The target was an LpdD-like chaperone-like domain-containing protein from Bacillales. Its binding site lay across a set of β-strands with many nonpolar side chains, bordered by loops.

The target sequence was: MSGIEIDIRRVSMGRDVVFIVTGGTAHLGAAAVACGEDGRIVHASAWKLPGHREEELAAELAAMAALSLGRTVAVLAGIHLDRPTRLEIEEAVAAARSRMRQALDEFSC

The starting design, a helical minibinder of 91 residues, was: MEEERIERERKEAIEEMKALIRRLSKLEKRAEEKGKEEIRKGARFFKAILRIFVRSVKENPEETSKYVKDVSIVVDILRQVAKRLERLFNQ

Modelled complex:
Amino acid sequence: MSGIEIDIRRVSMGRDVVFIVTGGTAHLGAAAVACGEDGRIVHASAWKLPGHREEELAAELAAMAALSLGRTVAVLAGIHLDRPTRLEIEEAVAAARSRMRQALDEFSC
Amino acid sequence: MEEERIERERKEAIEEMKALIRRLSKLEKRAEEKGKEEIRKGARFFKAILRIFVRSVKENPEETSKYVKDVSIVVDILRQVAKRLERLFNQ
Repeated sequence: MSGIEIDIRRVSMGRDVVFIVTGGTAHLGAAAVACGEDGRIVHASAWKLPGHREEELAAELAAMAALSLGRTVAVLAGIHLDRPTRLEIEEAVAAARSRMRQALDEFSC
Repeated sequence: MEEERIERERKEAIEEMKALIRRLSKLEKRAEEKGKEEIRKGARFFKAILRIFVRSVKENPEETSKYVKDVSIVVDILRQVAKRLERLFNQ
């Protein structure tokens, strides 16, 4: 692989779920919340710190998880890549999607 | 019993989140007054998240008792977010 490692940690907040998504030097750069109900998203919002670009990824991951779990999901994302190429960004996004799918497959307890 | 310690930790987490809501409300107001729109939006966004979590933790004590340490982890992260938004505000 290209050396881009994405980690996702699941954390429970009552009935809500938080996923902490990190890669590289982990500082929070973006966050998103999505509420899943009856197979659809009934609420979604996102935010980024100035100078960060993870907002779209955080929102995508939150929506994916909220649809899968039927719950309120927050994603706290901190992915720092040192001057990445476009390909490296695409690989990081793909890795994040893959790790989220894996985490959701492991969630059913 | 362990149940009493877990309930104390749950109540402490709720109070910490409420304190963060107050802290972010102050920041939201100050950011609005200074025209720092990105910081205002961030304060408002995380305040809304904290309100959702306070409700979920208060209304679901049994689910929360299984994961009370996880709640503390999230609260610590959100405290650091509040601190970072305040640092950006003061630049």

Each variant was made from the working design, the best found up to that point, and compared with it. All structures were computed, and every effect came from comparing predicted interfaces rather than from measurement.

The first variant changed Asn60 to Ala and Leu88 to Met. Asn60, in a binder loop, had hydrogen-bonded to target Arg15, while Leu88 on helix 3 had grazed target Leu49. The predicted result was essentially no change in binding. Ala60 lay against target Gly14, Met88 reached target Leu49 and Pro50, and binder Glu59 formed a salt bridge with target Arg15. These gains may have offset the lost hydrogen bond. Neither change was kept.

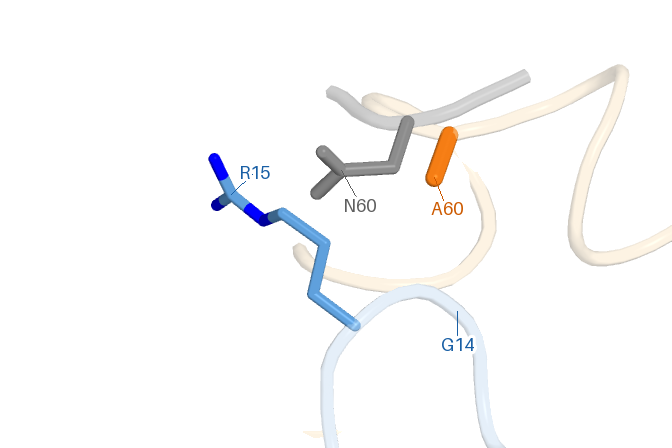
Asn60 to Ala is shown with the old side chain gray, the new one orange, and target Gly14 and Arg15 blue. Only one of the repeated predictions is pictured each time, with dashes for its possible hydrogen bonds; the description keeps to bonds found in a majority of the models.

Asp70 to Ser, in the loop, was paired with Val74 to Ile on helix 3. Both original residues had touched target Val11, and Val74 also met target Met13 and Val18. According to the prediction, the pair made the binder far worse at holding the target. No reliable bound arrangement emerged. Isoleucine may have crowded a closely fitted spot, but the two changes could not be judged separately.

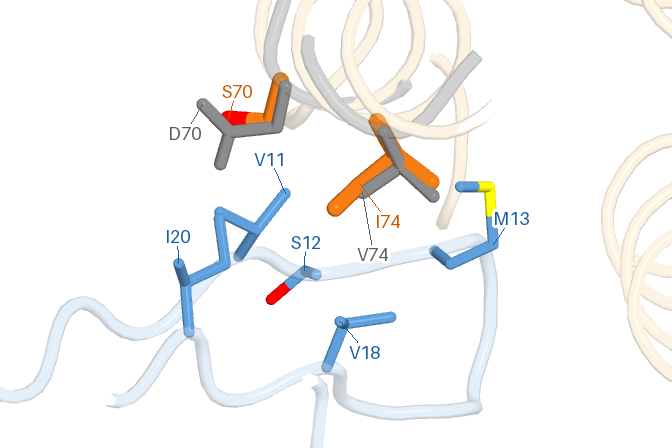
Val74 to Ile and Asp70 to Ser are shown with target Val11, Ser12, Met13, Val18 and Ile20.

Another variant combined Val57 to Ala with Leu88 to Tyr. Val57, on helix 2, had rested on target Met13, and Leu88 had only brushed target Leu49. When these changes were put into the binder, predicted affinity fell steeply, and the complex could not be modelled with confidence. Reduced cover for the methionine or the added bulk of tyrosine could have been responsible.

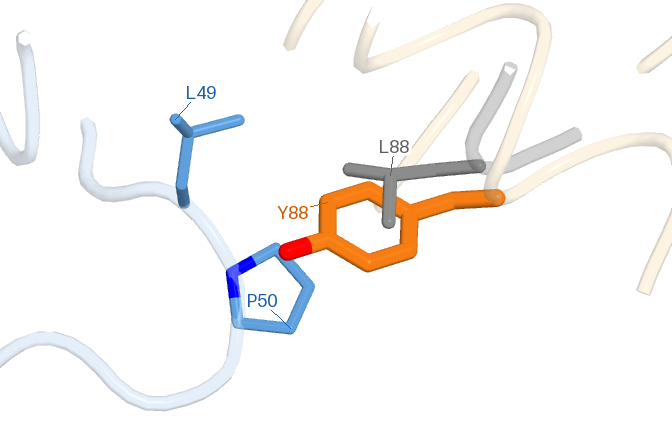
Leu88 to Tyr is shown beside target Leu49 and Pro50.

Ala19, a helix 1 residue with no persistent target contact, was changed to Ser. The computed affinity roughly equalled that of the working design. Serine also stayed clear of the target, which probably explained the indifference, and alanine was retained.

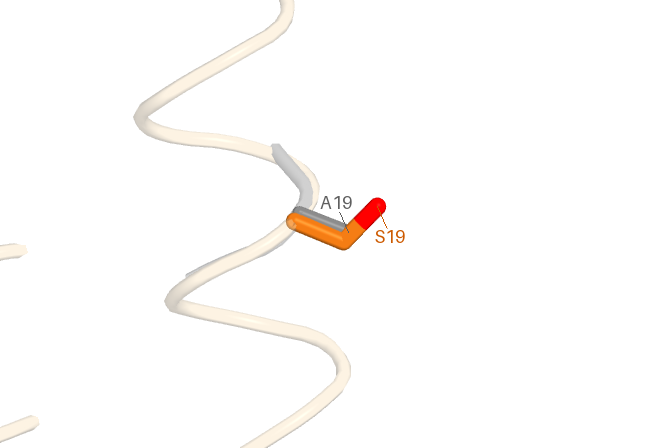
Ala19 to Ser is shown with no target residue near enough to draw.

Leu85 to Arg replaced a helix 3 side chain that had leaned on target Trp47. The prediction was a far worse binder. Arginine still touched the tryptophan, but contacts shifted elsewhere, with binder Phe45 losing target Ala32 and binder Ile49 gaining target Val33. The cost of bringing a charged group into largely nonpolar surroundings was a plausible cause.

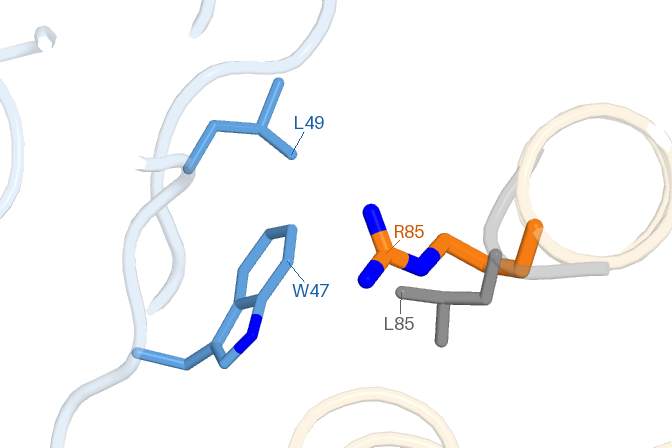
Leu85 to Arg is shown with target Trp47 and Leu49.

Phe53 on helix 2, whose ring had spanned target Met13, Asp16 and Val18, was changed to Leu. In the prediction, this left the binder much less able to hold the target. Leucine reached only the methionine, which in turn lost its contact with binder Met17. The smaller side chain apparently could not cover the strand surface as the broad ring had.

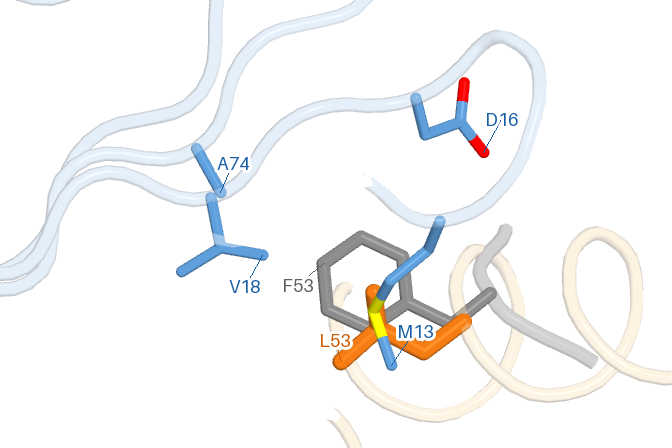
Phe53 to Leu is shown against target Met13, Asp16, Val18 and Ala74.

Glu63 to Tyr altered a loop residue that had skimmed target Gly14 and Arg15. With tyrosine in place, modelled affinity fell. The ring found no lasting partner, binder Met17 left target Met13, and binder Ser56 lost its hydrogen bond to the backbone of target Arg15. Other contacts formed, including a salt bridge from binder Asp70 to target Arg9, so no single cause was evident.

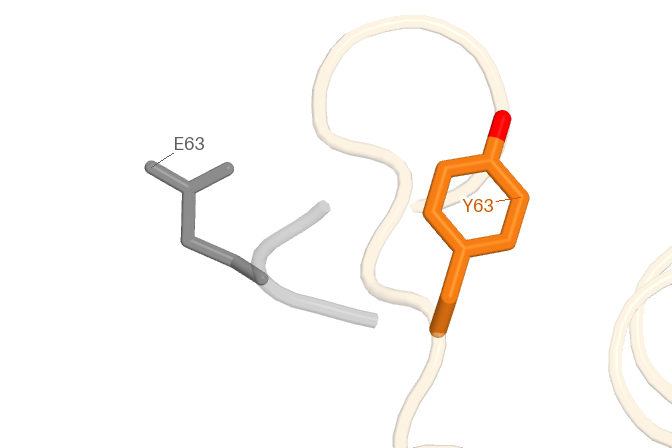
Glu63 to Tyr is shown with the old binder laid onto the new pose and no target residue in range.

Phe45 to Leu and Leu85 to Phe were made together. Phe45, on helix 2, had covered target Ala31, Ala32, Val33, Ser45, Ala46 and Trp47, and Leu85 had touched the same tryptophan. The predicted affinity of this variant trailed far behind that of the working design, and its placement on the target was uncertain. Loss of the widely engaged ring was a likely reason, although crowding at position 85 could not be excluded.

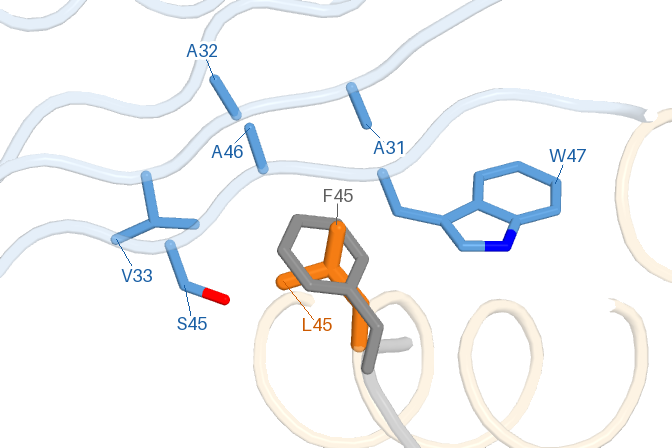
Phe45 to Leu is shown with target Ala31, Ala32, Val33, Ser45, Ala46 and Trp47.

The neighbouring Phe46, which had nestled against target Leu28, Ala31 and Trp47, was changed to Val. The computed outcome was a worse binder. Valine made only glancing contact with the tryptophan, and binder Met17 lost target Met13. Its short reach, or the poor fit of β-branched residues in helices, may have contributed. The starting sequence remained the working design.

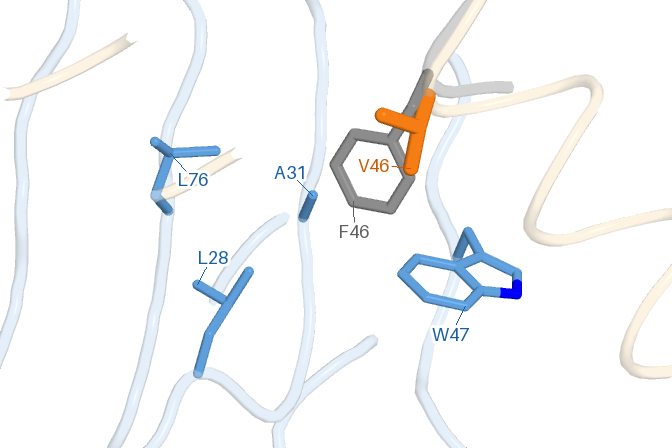
Phe46 to Val is shown with target Leu28, Ala31, Trp47 and Leu76.

Val57 to Leu was then combined with Asn60 to Ala. The valine had touched target Met13, and the asparagine had hydrogen-bonded to target Arg15. According to the prediction, these changes made the binder better at holding the target, and both entered the working design. Leu57 stayed on the methionine, while Ala60 scarcely reached target Gly14. Binder Ser56 traded its hydrogen bonds to the target backbone for one to target Asp16 and settled against target Met13, and binder Phe53 gained target Ala74. Since Ala60 had appeared earlier in a neutral pair, fuller packing by leucine was an attractive explanation, but no variant isolated it.

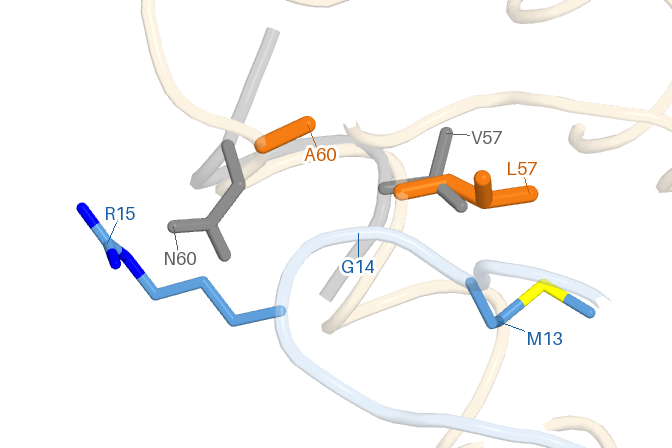
Val57 to Leu and Asn60 to Ala are shown beside target Met13, Gly14 and Arg15.

Phe46 to Leu revisited the ring that lay on target Leu28, Ala31 and Trp47. When leucine was put in, predicted affinity held, and the change was not adopted. Like valine, leucine only grazed the tryptophan, but here binder Leu78 gained target Leu76 and binder Val81 gained target Trp47. That compensation, or leucine's greater ease in a helix, might explain the difference, though the working design had also changed.

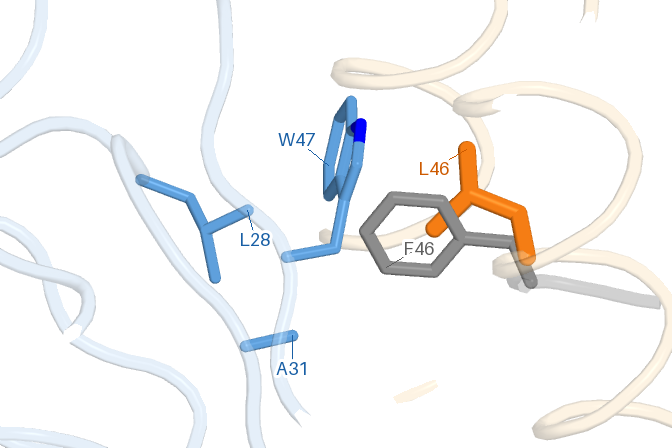
Phe46 to Leu is shown with target Leu28, Ala31 and Trp47.

Glu3, near the start of helix 1 and without a regular partner on the target, was changed to Phe. The expected affinity was about equal to that of the working design. The ring made no lasting contact either, presumably being too remote to matter, and was not kept.

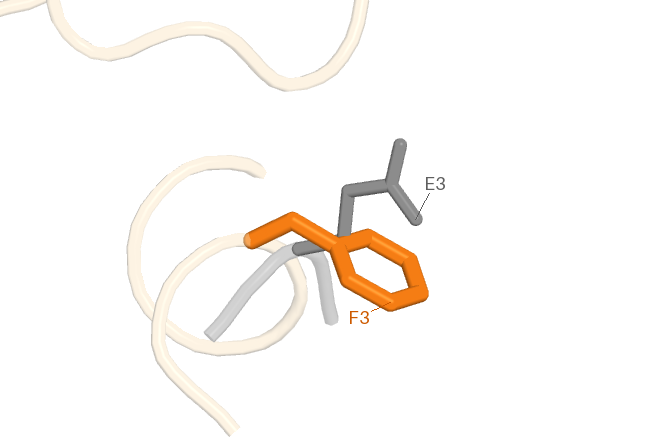
Glu3 to Phe is shown with no target residue close enough to include.

Leu85 to Met again replaced the helix 3 leucine resting on target Trp47. The prediction was no appreciable change in binding, and leucine stayed. Methionine preserved the contact. Its tolerance, set against the result with arginine, suggested that nonpolar character mattered more here than exact shape.

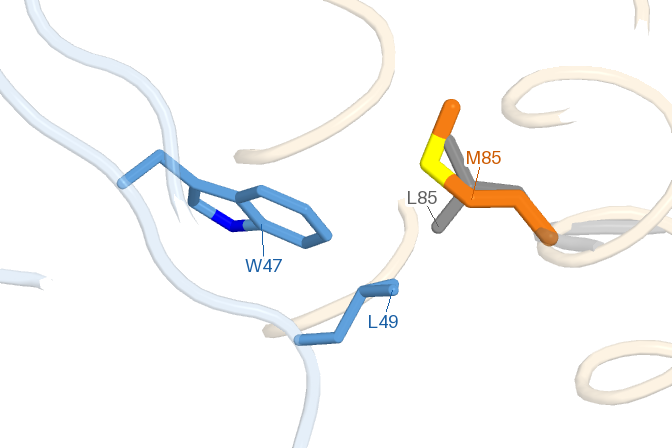
Leu85 to Met is shown beside target Trp47 and Leu49.

Binder Ile49 on helix 2, which had made only slight contact with target Ala31, was changed to Leu. As modelled, this made the binder better at holding the target, and the change was carried forward. The new leucine pressed against target Val33, although binder Leu85 lost target Trp47. Moving the side chain's branch one carbon outward probably fitted the strand surface better without adding volume.

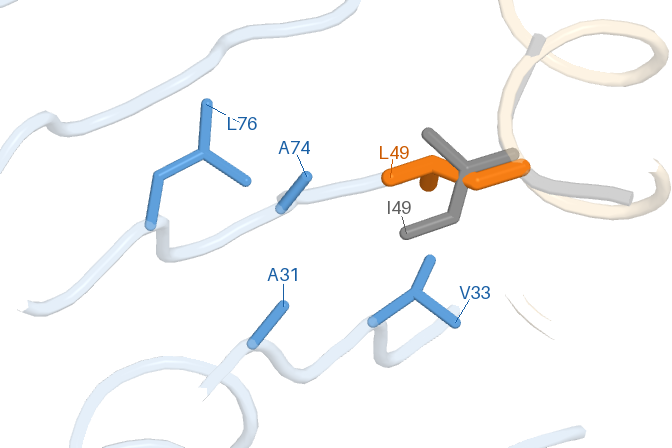
Ile49 to Leu is shown with target Ala31, Val33, Ala74 and Leu76.

Asp70 to Glu lengthened the acidic loop residue lying on target Val11. With glutamate in the binder, computed affinity stayed about level. It lightly touched target Arg10, Val11 and Ser12. Binder Tyr67 lost its backbone hydrogen bond to target Gly14, while binder Arg84 gained a hydrogen bond to the backbone of target Leu28. The exchanges seemed to cancel, and aspartate was retained.

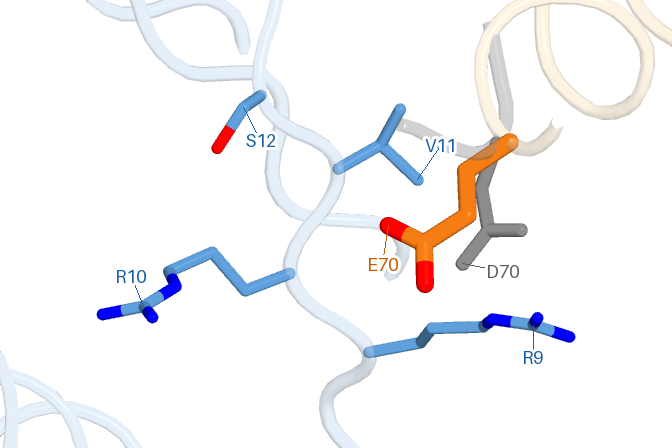
Asp70 to Glu is shown along target Arg9, Arg10, Val11 and Ser12.

Met17 to Lys on helix 1 accompanied Ile52 to Ala on helix 2. Met17 had contacted target Met13, and Ile52 had just reached target Val33 and Thr72. The affinity predicted for the pair lagged far behind that of the working design. Neither new residue held a target contact. Binder Leu49 also lost target Val33, binder Phe53 lost target Ala74, and binder Ser56 lost its hydrogen bond to target Asp16. Either change may have removed nonpolar support that helped seat helix 2.

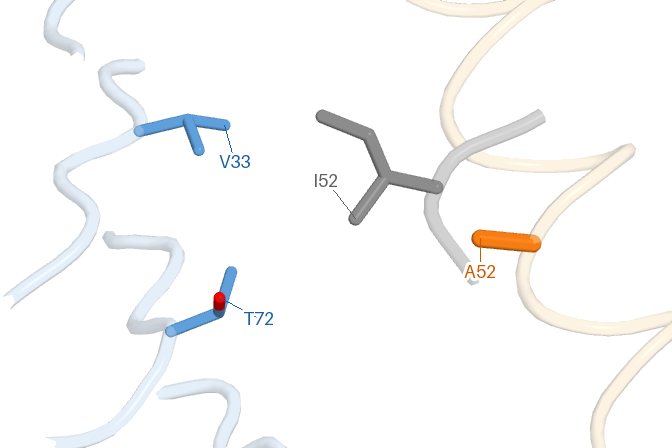
Ile52 to Ala is shown near target Val33 and Thr72.

Ala48 to Asn was tried with Tyr67 to His. Ala48, on helix 2, had no consistent target contact, whereas Tyr67 in the loop had lain against target Gly14, their backbones hydrogen-bonded. The modelled result was much the same binding, and neither change was kept. Asn48 remained unengaged and His67 met target Ser12 instead. Binder Ala60 and Glu63 closed onto target Gly14, perhaps making up for the shift.

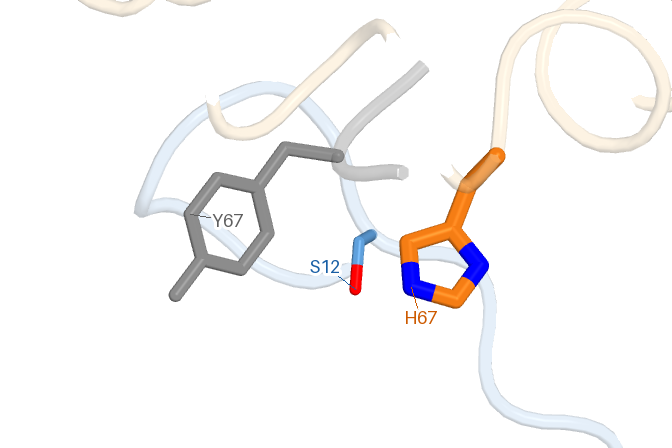
Tyr67 to His is shown by target Ser12, with the old binder laid onto the new pose.

The best design overall carried Ile49 to Leu, Val57 to Leu and Asn60 to Ala. It was predicted to bind far better than the starting design, with a confidently modelled interface.

Its sequence was: MEEERIERERKEAIEEMKALIRRLSKLEKRAEEKGKEEIRKGARFFKALLRIFVRSLKEAPEETSKYVKDVSIVVDILRQVAKRLERLFNQ

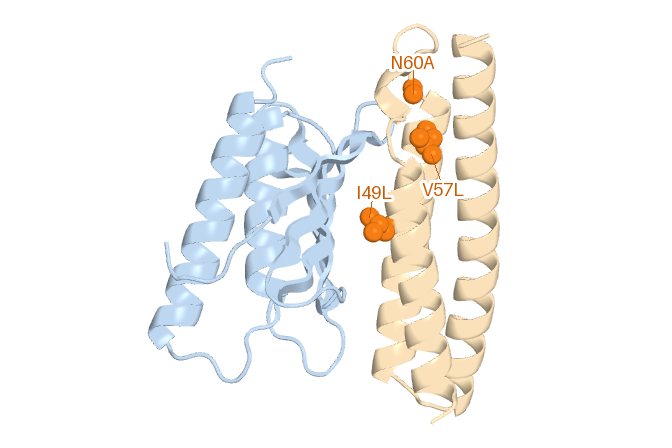
The whole final complex is shown with the target pale blue, the binder pale orange, and side chains that differ from the start as orange spheres.

Taken together, the predictions favored a nonpolar helical face covering two neighbouring patches of the target. Around target Met13 and Val18, the interface rested on binder Met17, Phe53, Leu57, Val71 and Val74, with the aromatic ring at 53 strongly preferred to leucine and Ser56 supplying a hydrogen bond to target Asp16. Around target Ala31, Val33 and Trp47, it rested on binder Phe45, Phe46 and Leu49. Binder position 49 favored leucine over isoleucine, position 46 accepted phenylalanine or leucine, and nearby position 85 accepted leucine or methionine. The case for keeping Met17, Phe45, Ile52 and Val74, and for leucine at 57, was less certain because it came from paired changes.

The predictions argued against arginine at binder position 85, valine at 46, tyrosine at 63 and, more tentatively, small or charged replacements for the side chains surrounding target Met13. Changes away from the interface offered nothing, and several hydrogen bonds at its rim appeared exchangeable. What the predictions favored most was well-fitted hydrophobic packing across the target's strands.